# Mutations in a minibinder against ribosomal protein bL9

The target is the bacterial large ribosomal subunit protein bL9.

Target sequence: MKVILLKDVKGLGKLGEIKNVADGYARNFLIKNKLALEATESNIKYVKSQLDALQKKNERKFENAKELKEVIESLNVVIKAKAGESGKLFGSITSEDIALALKEQHNLEIDKKIIETEPIKLVGEYIVDVRLGMNVIAKLKVKIESDCP

Starting binder sequence: GEEDDFDGISERTLVMAAYLRFKRRARQRGSPEAKELLRRLEAAMEAAESEEERYEARKEHYREMIRILRQ

Co-folded model of the target and the binder:
């Protein structure tokens, strides 16, 4: 029986591939578990339509990530914190602090979990990675200044 | 939105990012159409009484901003 795969099936093939398999395997495992459909013309059209929709969705997500990257890399985030004369912070600046600063200074809501940084303990200028998905990483400029006049 | 589960990027964030890109482009080399859209959008946001109203104004113009950005 020829089947078209609805999902990647380990040892058999990938989503959208047409495979010739034993009838029992097709009916009692693949089709029963919604891993494949019989490879009729209508089912092939259906699966190809779904695959095309998925690809367009992923392309849209990638373009959205690239557009957000451009915005993030154009920004300057300034965080004022208490520091001694040496520039050592009394505490540290974390991804949570950076996320809050993005929201307050630029009205951008970015999850702290996608902001990758070690705790920052000195005043200065830093580049912080923001993972936007689809292998897109934005380089965010963060300046830590002393809050003590 | 539901797409945020994959990327951590909400519709609100995408709309704001579009506005920031659009504002920059309209000021630098914007057509009269782009500058007029920017002016109307910023007037609506200034008149808004909450951040939610400002977001809705940006969202309402989102497609038009994206169309101009892609020209």
């Amino acid at each position: 029986m020829k089947v078209i795969l609805l999902k990647d099936v380990k040892g058999l093939g990938k989503l959208g591939e047409i495979k010739n398999v034993a009838d029992g395997y097709a009916r009692n495992f693949l089709i029963k578990n919604k891993l494949a459909l019989e490879a009729t013309e209508s089912n092939i059209k259906y699966v190809k339509s779904q695959l095309d929709a998925l690809q367009k969705k992923n392309e849209r997500k990638f373009e959205n990530a690239k557009e957000l990257k451009e915005v993030i890399e154009s920004l300057n985030v300034v965080i004022k914190a208490k520091a001694g004369e040496s520039g050592k912070l009394f505490g540290s600046i974390t991804s949570e602090d950076i996320a809050l600063a993005l929201k307050e200074q630029h009205n951008l809501e970015i999850d702290k979990k996608i902001i990758e940084t070690e705790p920052i303990k000195l005043v200065g200028e830093y580049i912080v990675d923001v993972r936007l998905g689809m292998n897109v990483i934005a380089k965010l400029k963060v300046k830590i200044e002393s809050d003590c006049p | 939105g539901e797409e945020d589960d994959f990327d951590g990027i909400s519709e609100r964030t995408l709309v704001m990012a579009a506005y920031l890109r659009f504002k920059r482009r309209a000021r630098q080399r914007g057509s009269p159409e782009a500058k007029e859209l920017l002016r109307r959008l910023e007037a609506a946001m200034e008149a808004a009484e909450s951040e939610e109203e400002r977001y809705e104004a940006r969202k309402e113009h989102y497609r038009e901003m994206i169309r101009i950005l892609r020209q």

Every structure and binding outcome here is a computed prediction, and none is measured.

## 1. F6Q

The F6Q form of the binder is predicted to grip the target about as tightly as the starting design. Like phenylalanine, this loop glutamine rests against target K61, and it adds a hydrogen bond to the backbone of target L132. An aromatic ring seems dispensable here, and the starting design stays.

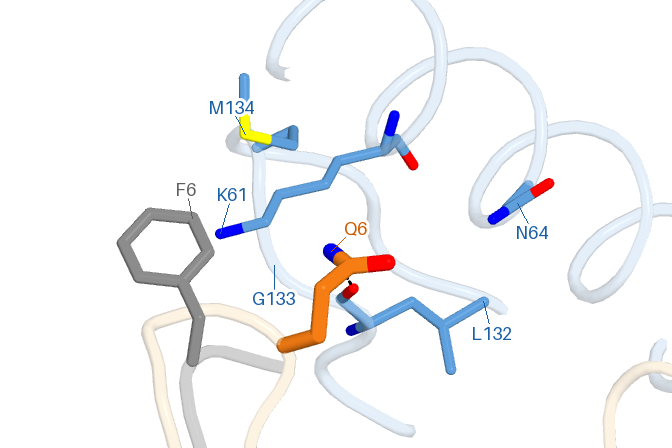
F6Q beside target K61, N64 and L132, with the old side chain gray, the new one orange and target residues blue. Here and below, any dashes link polar atoms that lie close in one sampled model; only those that persist from model to model count as bonds in the text.

## 2. L14P+M16Q+R70M

L14P+M16Q+R70M leaves a much weaker predicted binder, with no reliable placement on the target. In helix 1, L14 originally meets target N64, and M16 meets target N107 and L108, while R70 in helix 3 only grazes target E67. Proline could disrupt helix 1, but its effect is not isolated.

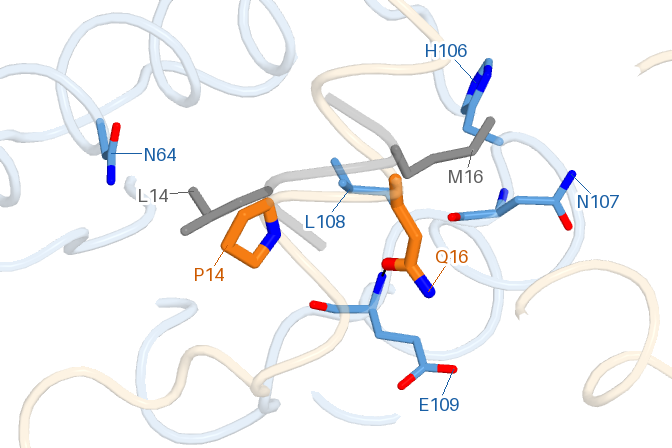
L14P and M16Q with target N64, N107 and L108.

## 3. I9L

After I9L, the modelled binder holds the target more loosely than the starting design does. Both loop side chains contact target L68 and L132, and binder R12 even gains contact with target E109. The contacts do not explain the loss, though isoleucine's branching may fit this hydrophobic patch better.

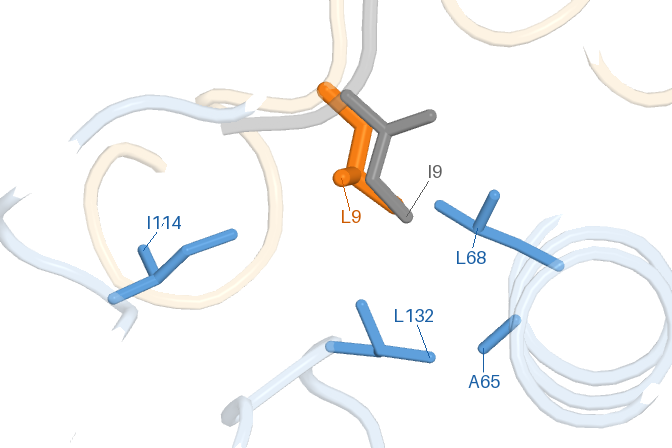
I9L with target L68 and L132.

## 4. E3R+D7N+I9K

E3R+D7N+I9K is expected to weaken the complex greatly. In the binder's loop, R3 remains peripheral, N7 reaches target L132, and K9 keeps target L68 but loses L132. Binder F6 gains contact with target N64, A65 and L68. A charge on the hydrophobic patch is a plausible cause, although the other mutations may contribute.

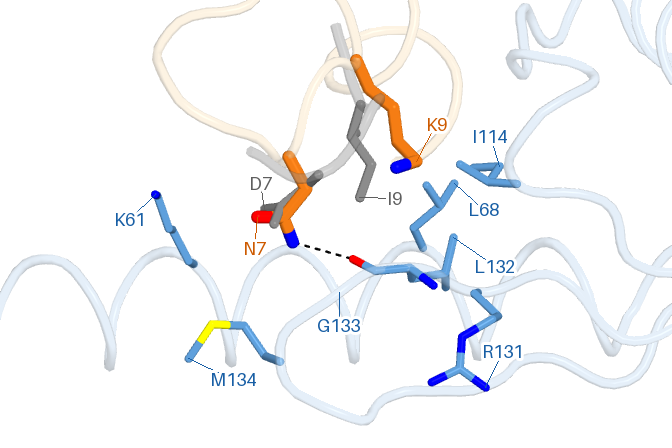
D7N and I9K with target K61, L68 and L132.

## 5. D7L+I9A+E51K

The D7L+I9A+E51K form is predicted to grip far less tightly, and its position is uncertain. Alanine is probably too short to replace I9 against target L68 and L132. Lysine also reverses the charge of E51, the helix 3 residue that hydrogen-bonds to target N107, so the cause remains ambiguous.

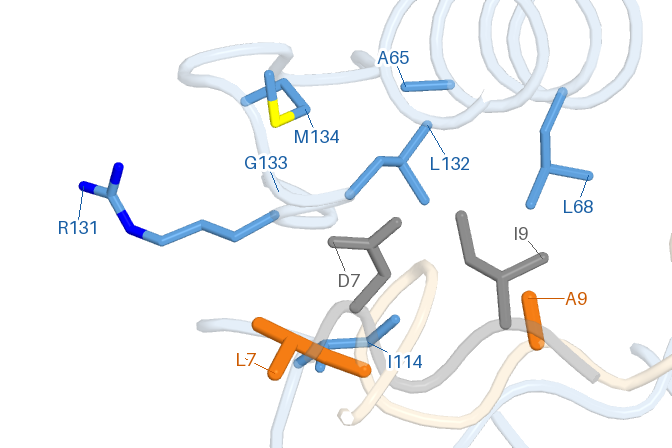
D7L and I9A with target L68, I114 and L132.

## 6. D7L+R21Y+R24H

D7L+R21Y+R24H leaves the binder much weaker in the prediction, without a dependable binding geometry. In helix 1, R21 originally forms salt bridges with target E67 and E70, while R24 pairs with E70 and hydrogen-bonds to target S74. Losing these positive charges beside an acidic surface may matter more than changing the marginal D7.

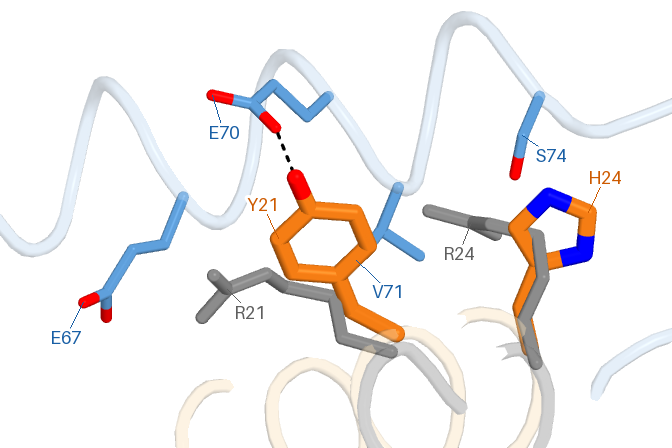
R21Y and R24H with target E67, E70 and S74.

## 7. E3K+D7E+L14Q

After E3K+D7E+L14Q, the binder is predicted to hold on more loosely than the starting design. Binder K3 finds no lasting partner, E7 reaches target G133, and Q14 retains leucine's contact with target N64. These contacts offer no clear explanation.

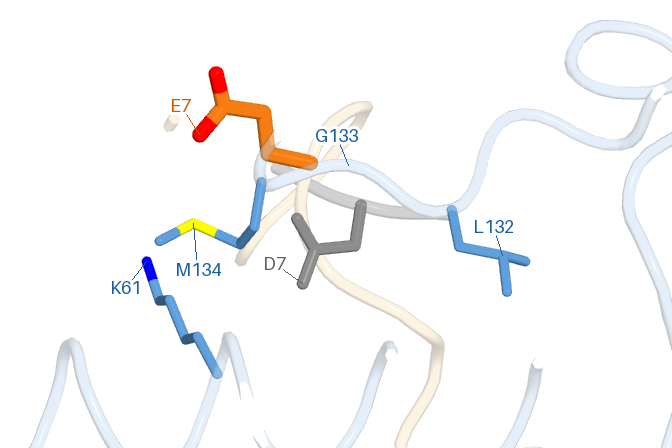
D7E with target K61, L132 and G133.

## 8. R21F

R21F is expected to weaken the complex severely, and no trustworthy arrangement emerges. Phenylalanine could in principle replace arginine's packing on target V71, but not its salt bridges to target E67 and E70. This single mutation suggests that the acidic site suits a positive charge much better than a ring.

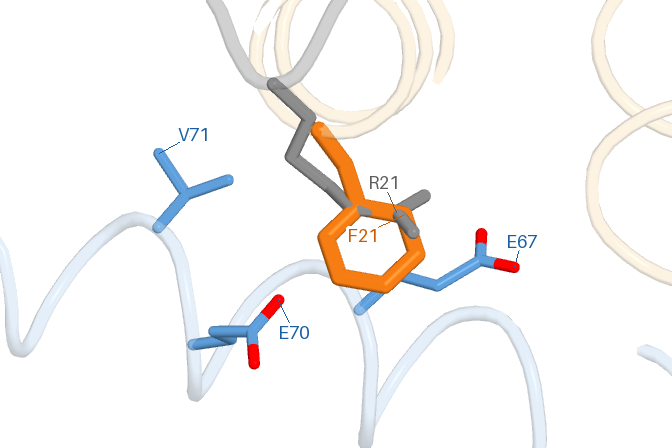
R21F with target E67, E70 and V71.

## 9. F6W

The F6W form grips the target about as tightly as the starting design in the model. The larger ring lies against target D111 and I114 instead of K61. This loop position appears to accept different side chains and partners, and the starting design remains the best design so far.

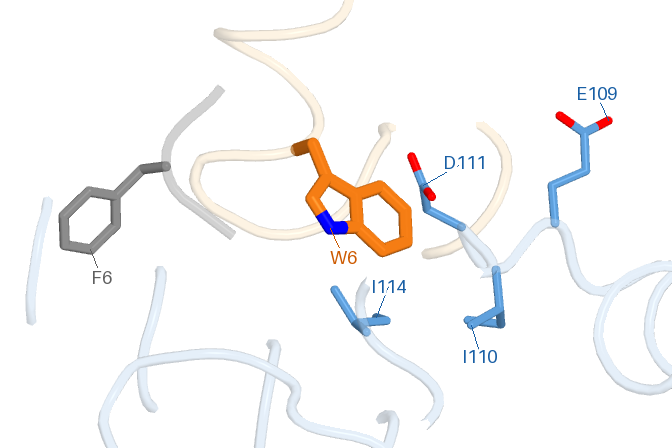
F6W with target D111 and I114, the old binder overlaid on the new pose.

## 10. G8F+M16Y+E51L

G8F+M16Y+E51L leaves a far weaker predicted binder that cannot be placed with confidence. Rings replace G8, a loop residue that brushes target I114, and M16, which lies against target N107 and L108. Leucine cannot reproduce E51's hydrogen bond to N107. Crowding, reduced loop flexibility or lost polarity could each contribute.

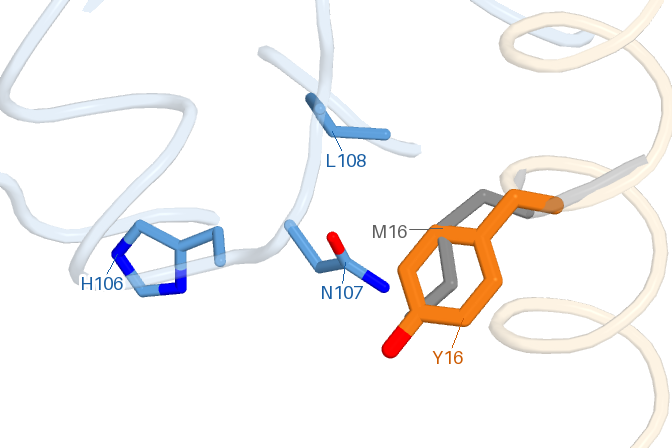
M16Y with target H106, N107 and L108.

## 11. E2N+A17L+E51W

After E2N+A17L+E51W, the binder is expected to hold on far more loosely than the starting design, in no well-defined position. Binder E2 has no stable contact to lose, but A17 in helix 1 sits against target V71, where leucine may not fit. Bulky tryptophan replacing E51 beside target N107 is another possible cause.

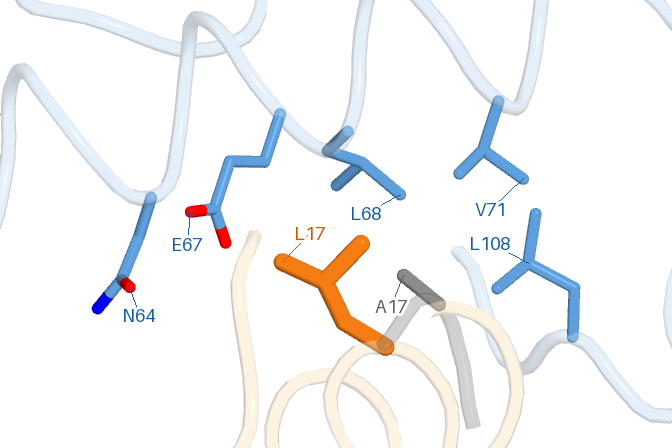
A17L with target L68, V71 and L108.

## 12. I66K

I66K is expected to strengthen the complex. The isoleucine in helix 3 makes no persistent target contact, whereas lysine forms a salt bridge with target E67. Its length and charge probably let it exploit the acidic surface that binder R21 already engages. This mutant becomes the best design so far.

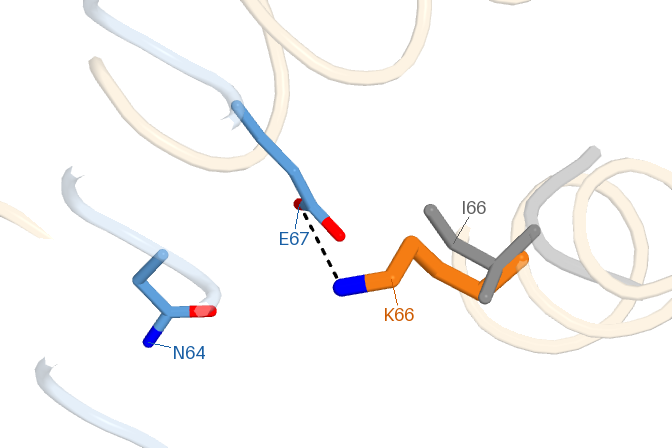
I66K with target N64 and E67.

## 13. F6Q+M16Q+Y55R

The F6Q+M16Q+Y55R form is predicted to grip about as tightly as the I66K design. Binder Q6 hydrogen-bonds to target N64 and the K61 backbone, and Q16 to the side chain and backbone of target E109. R55 in helix 3 pairs with E109 but approaches the positive target K103, and binder E51 loses its bond to target N107. Gains and losses may cancel, and these mutations are not kept.

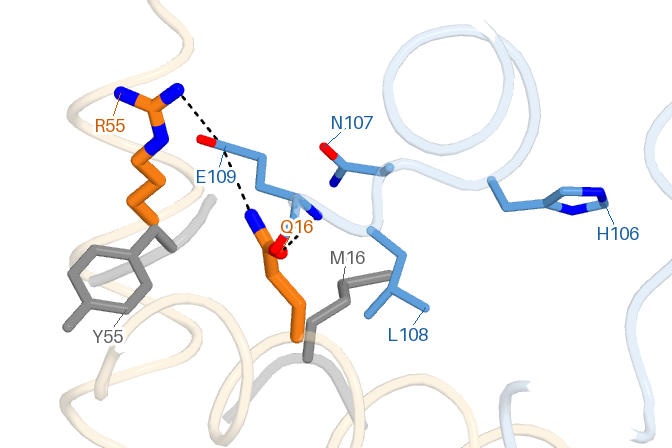
M16Q and Y55R with target N107, L108 and E109.

## 14. L41I

L41I leaves an equally good predicted binder, roughly matching the I66K design. Neither side chain at this helix 2 position steadily touches the target, which probably explains why the conservative exchange matters little. It is not carried forward.

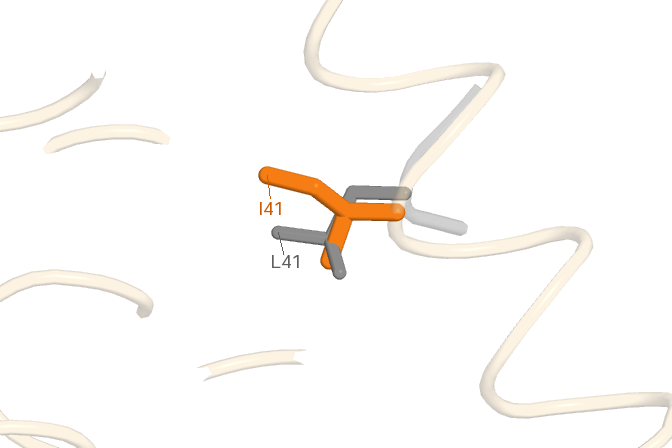
L41I, with no target residue close enough to draw.

## 15. D7P+M16Q+E56R

After D7P+M16Q+E56R, the binder is predicted to hold the target more tightly than the I66K design does. Whereas D7 only skims target K61, P7 sits against target D111 and I114, and binder F6 now meets target I114, L132 and G133. Proline may stiffen the loop in a favorable shape. Q16 keeps methionine's packing on target N107 and L108 and adds a hydrogen bond to the target H106 backbone.

Position 56 in helix 3 has no steady contact before or after. The gain comes despite binder R12 and R21 losing salt bridges to target E109 and E67, respectively. No mutation can be credited alone, and all three enter the best design so far.

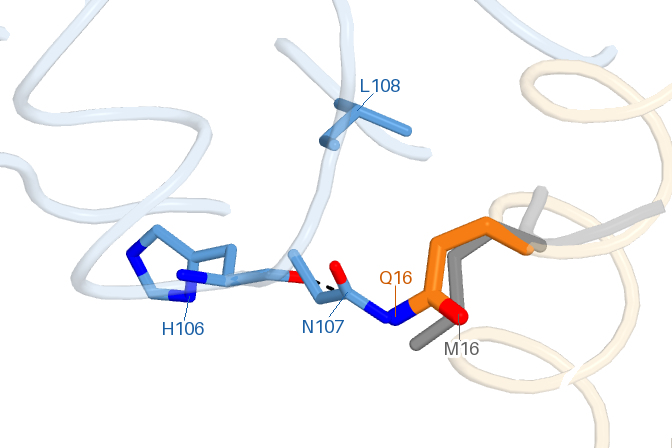
M16Q with target H106, N107 and L108.

## 16. Y55R

Y55R is expected to weaken the complex relative to the best design so far. Neither tyrosine nor arginine makes lasting target contact here, and binder R12 and R21 regain their salt bridges to target E109 and E67. The contacts do not account for the loss, and the tyrosine is retained.

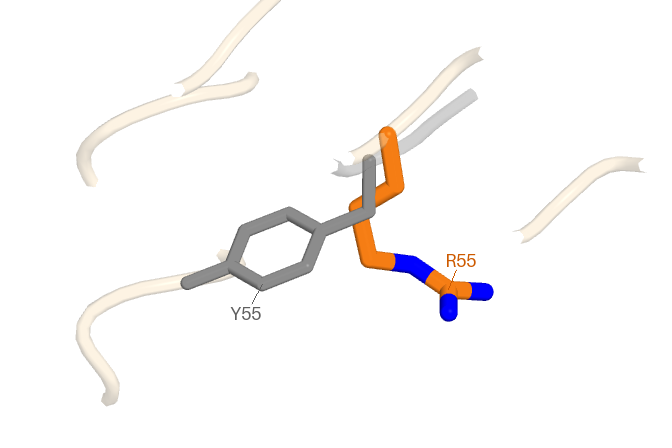
Y55R, with no target residue near enough to show.

## The best design and what the target favors

The best design overall is mutant 15, carrying D7P+M16Q+E56R+I66K. It is predicted to bind far better than the starting design, with a confidently modelled interface.

Final binder sequence: GEEDDFPGISERTLVQAAYLRFKRRARQRGSPEAKELLRRLEAAMEAAESEEERYRARKEHYREMKRILRQ

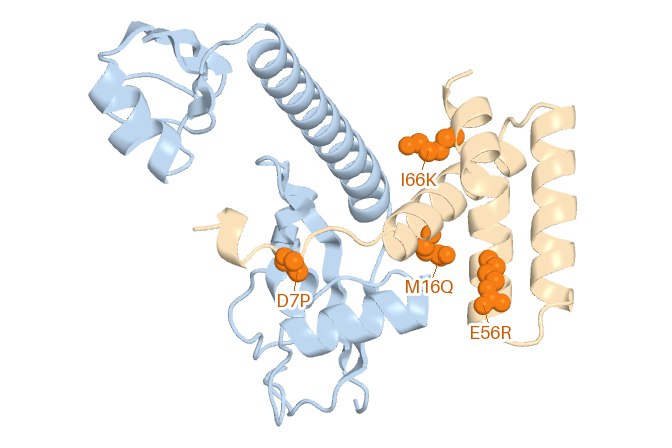
The final complex, with the target pale blue, the binder pale orange and side chains that differ from the start as orange spheres.

The predictions favor positive side chains facing the target's acidic helix, with binder R21 at target E70 and binder K66 at target E67. They also favor hydrophobic packing on target L68, I114 and L132. Binder I9 is preferred even over leucine, while position 6 is more permissive and proline at 7 belongs to the best combination.

Along helix 1, binder A17 and L20 cover target V71, L14 meets target N64, and T13 contacts target L68 and the E109 backbone. Polar binder residues Q16 and E51 hydrogen-bond to the target H106 backbone and N107, although neither bond is shown to be essential.

The predictions argue against an aromatic residue at binder position 21 and against Y55R in the final design. Less certainly, because they appear only in combinations, they disfavor a charged or very small residue at 9, proline at 14, extra bulk at 8, 16 or 17, and replacing R24 or E51.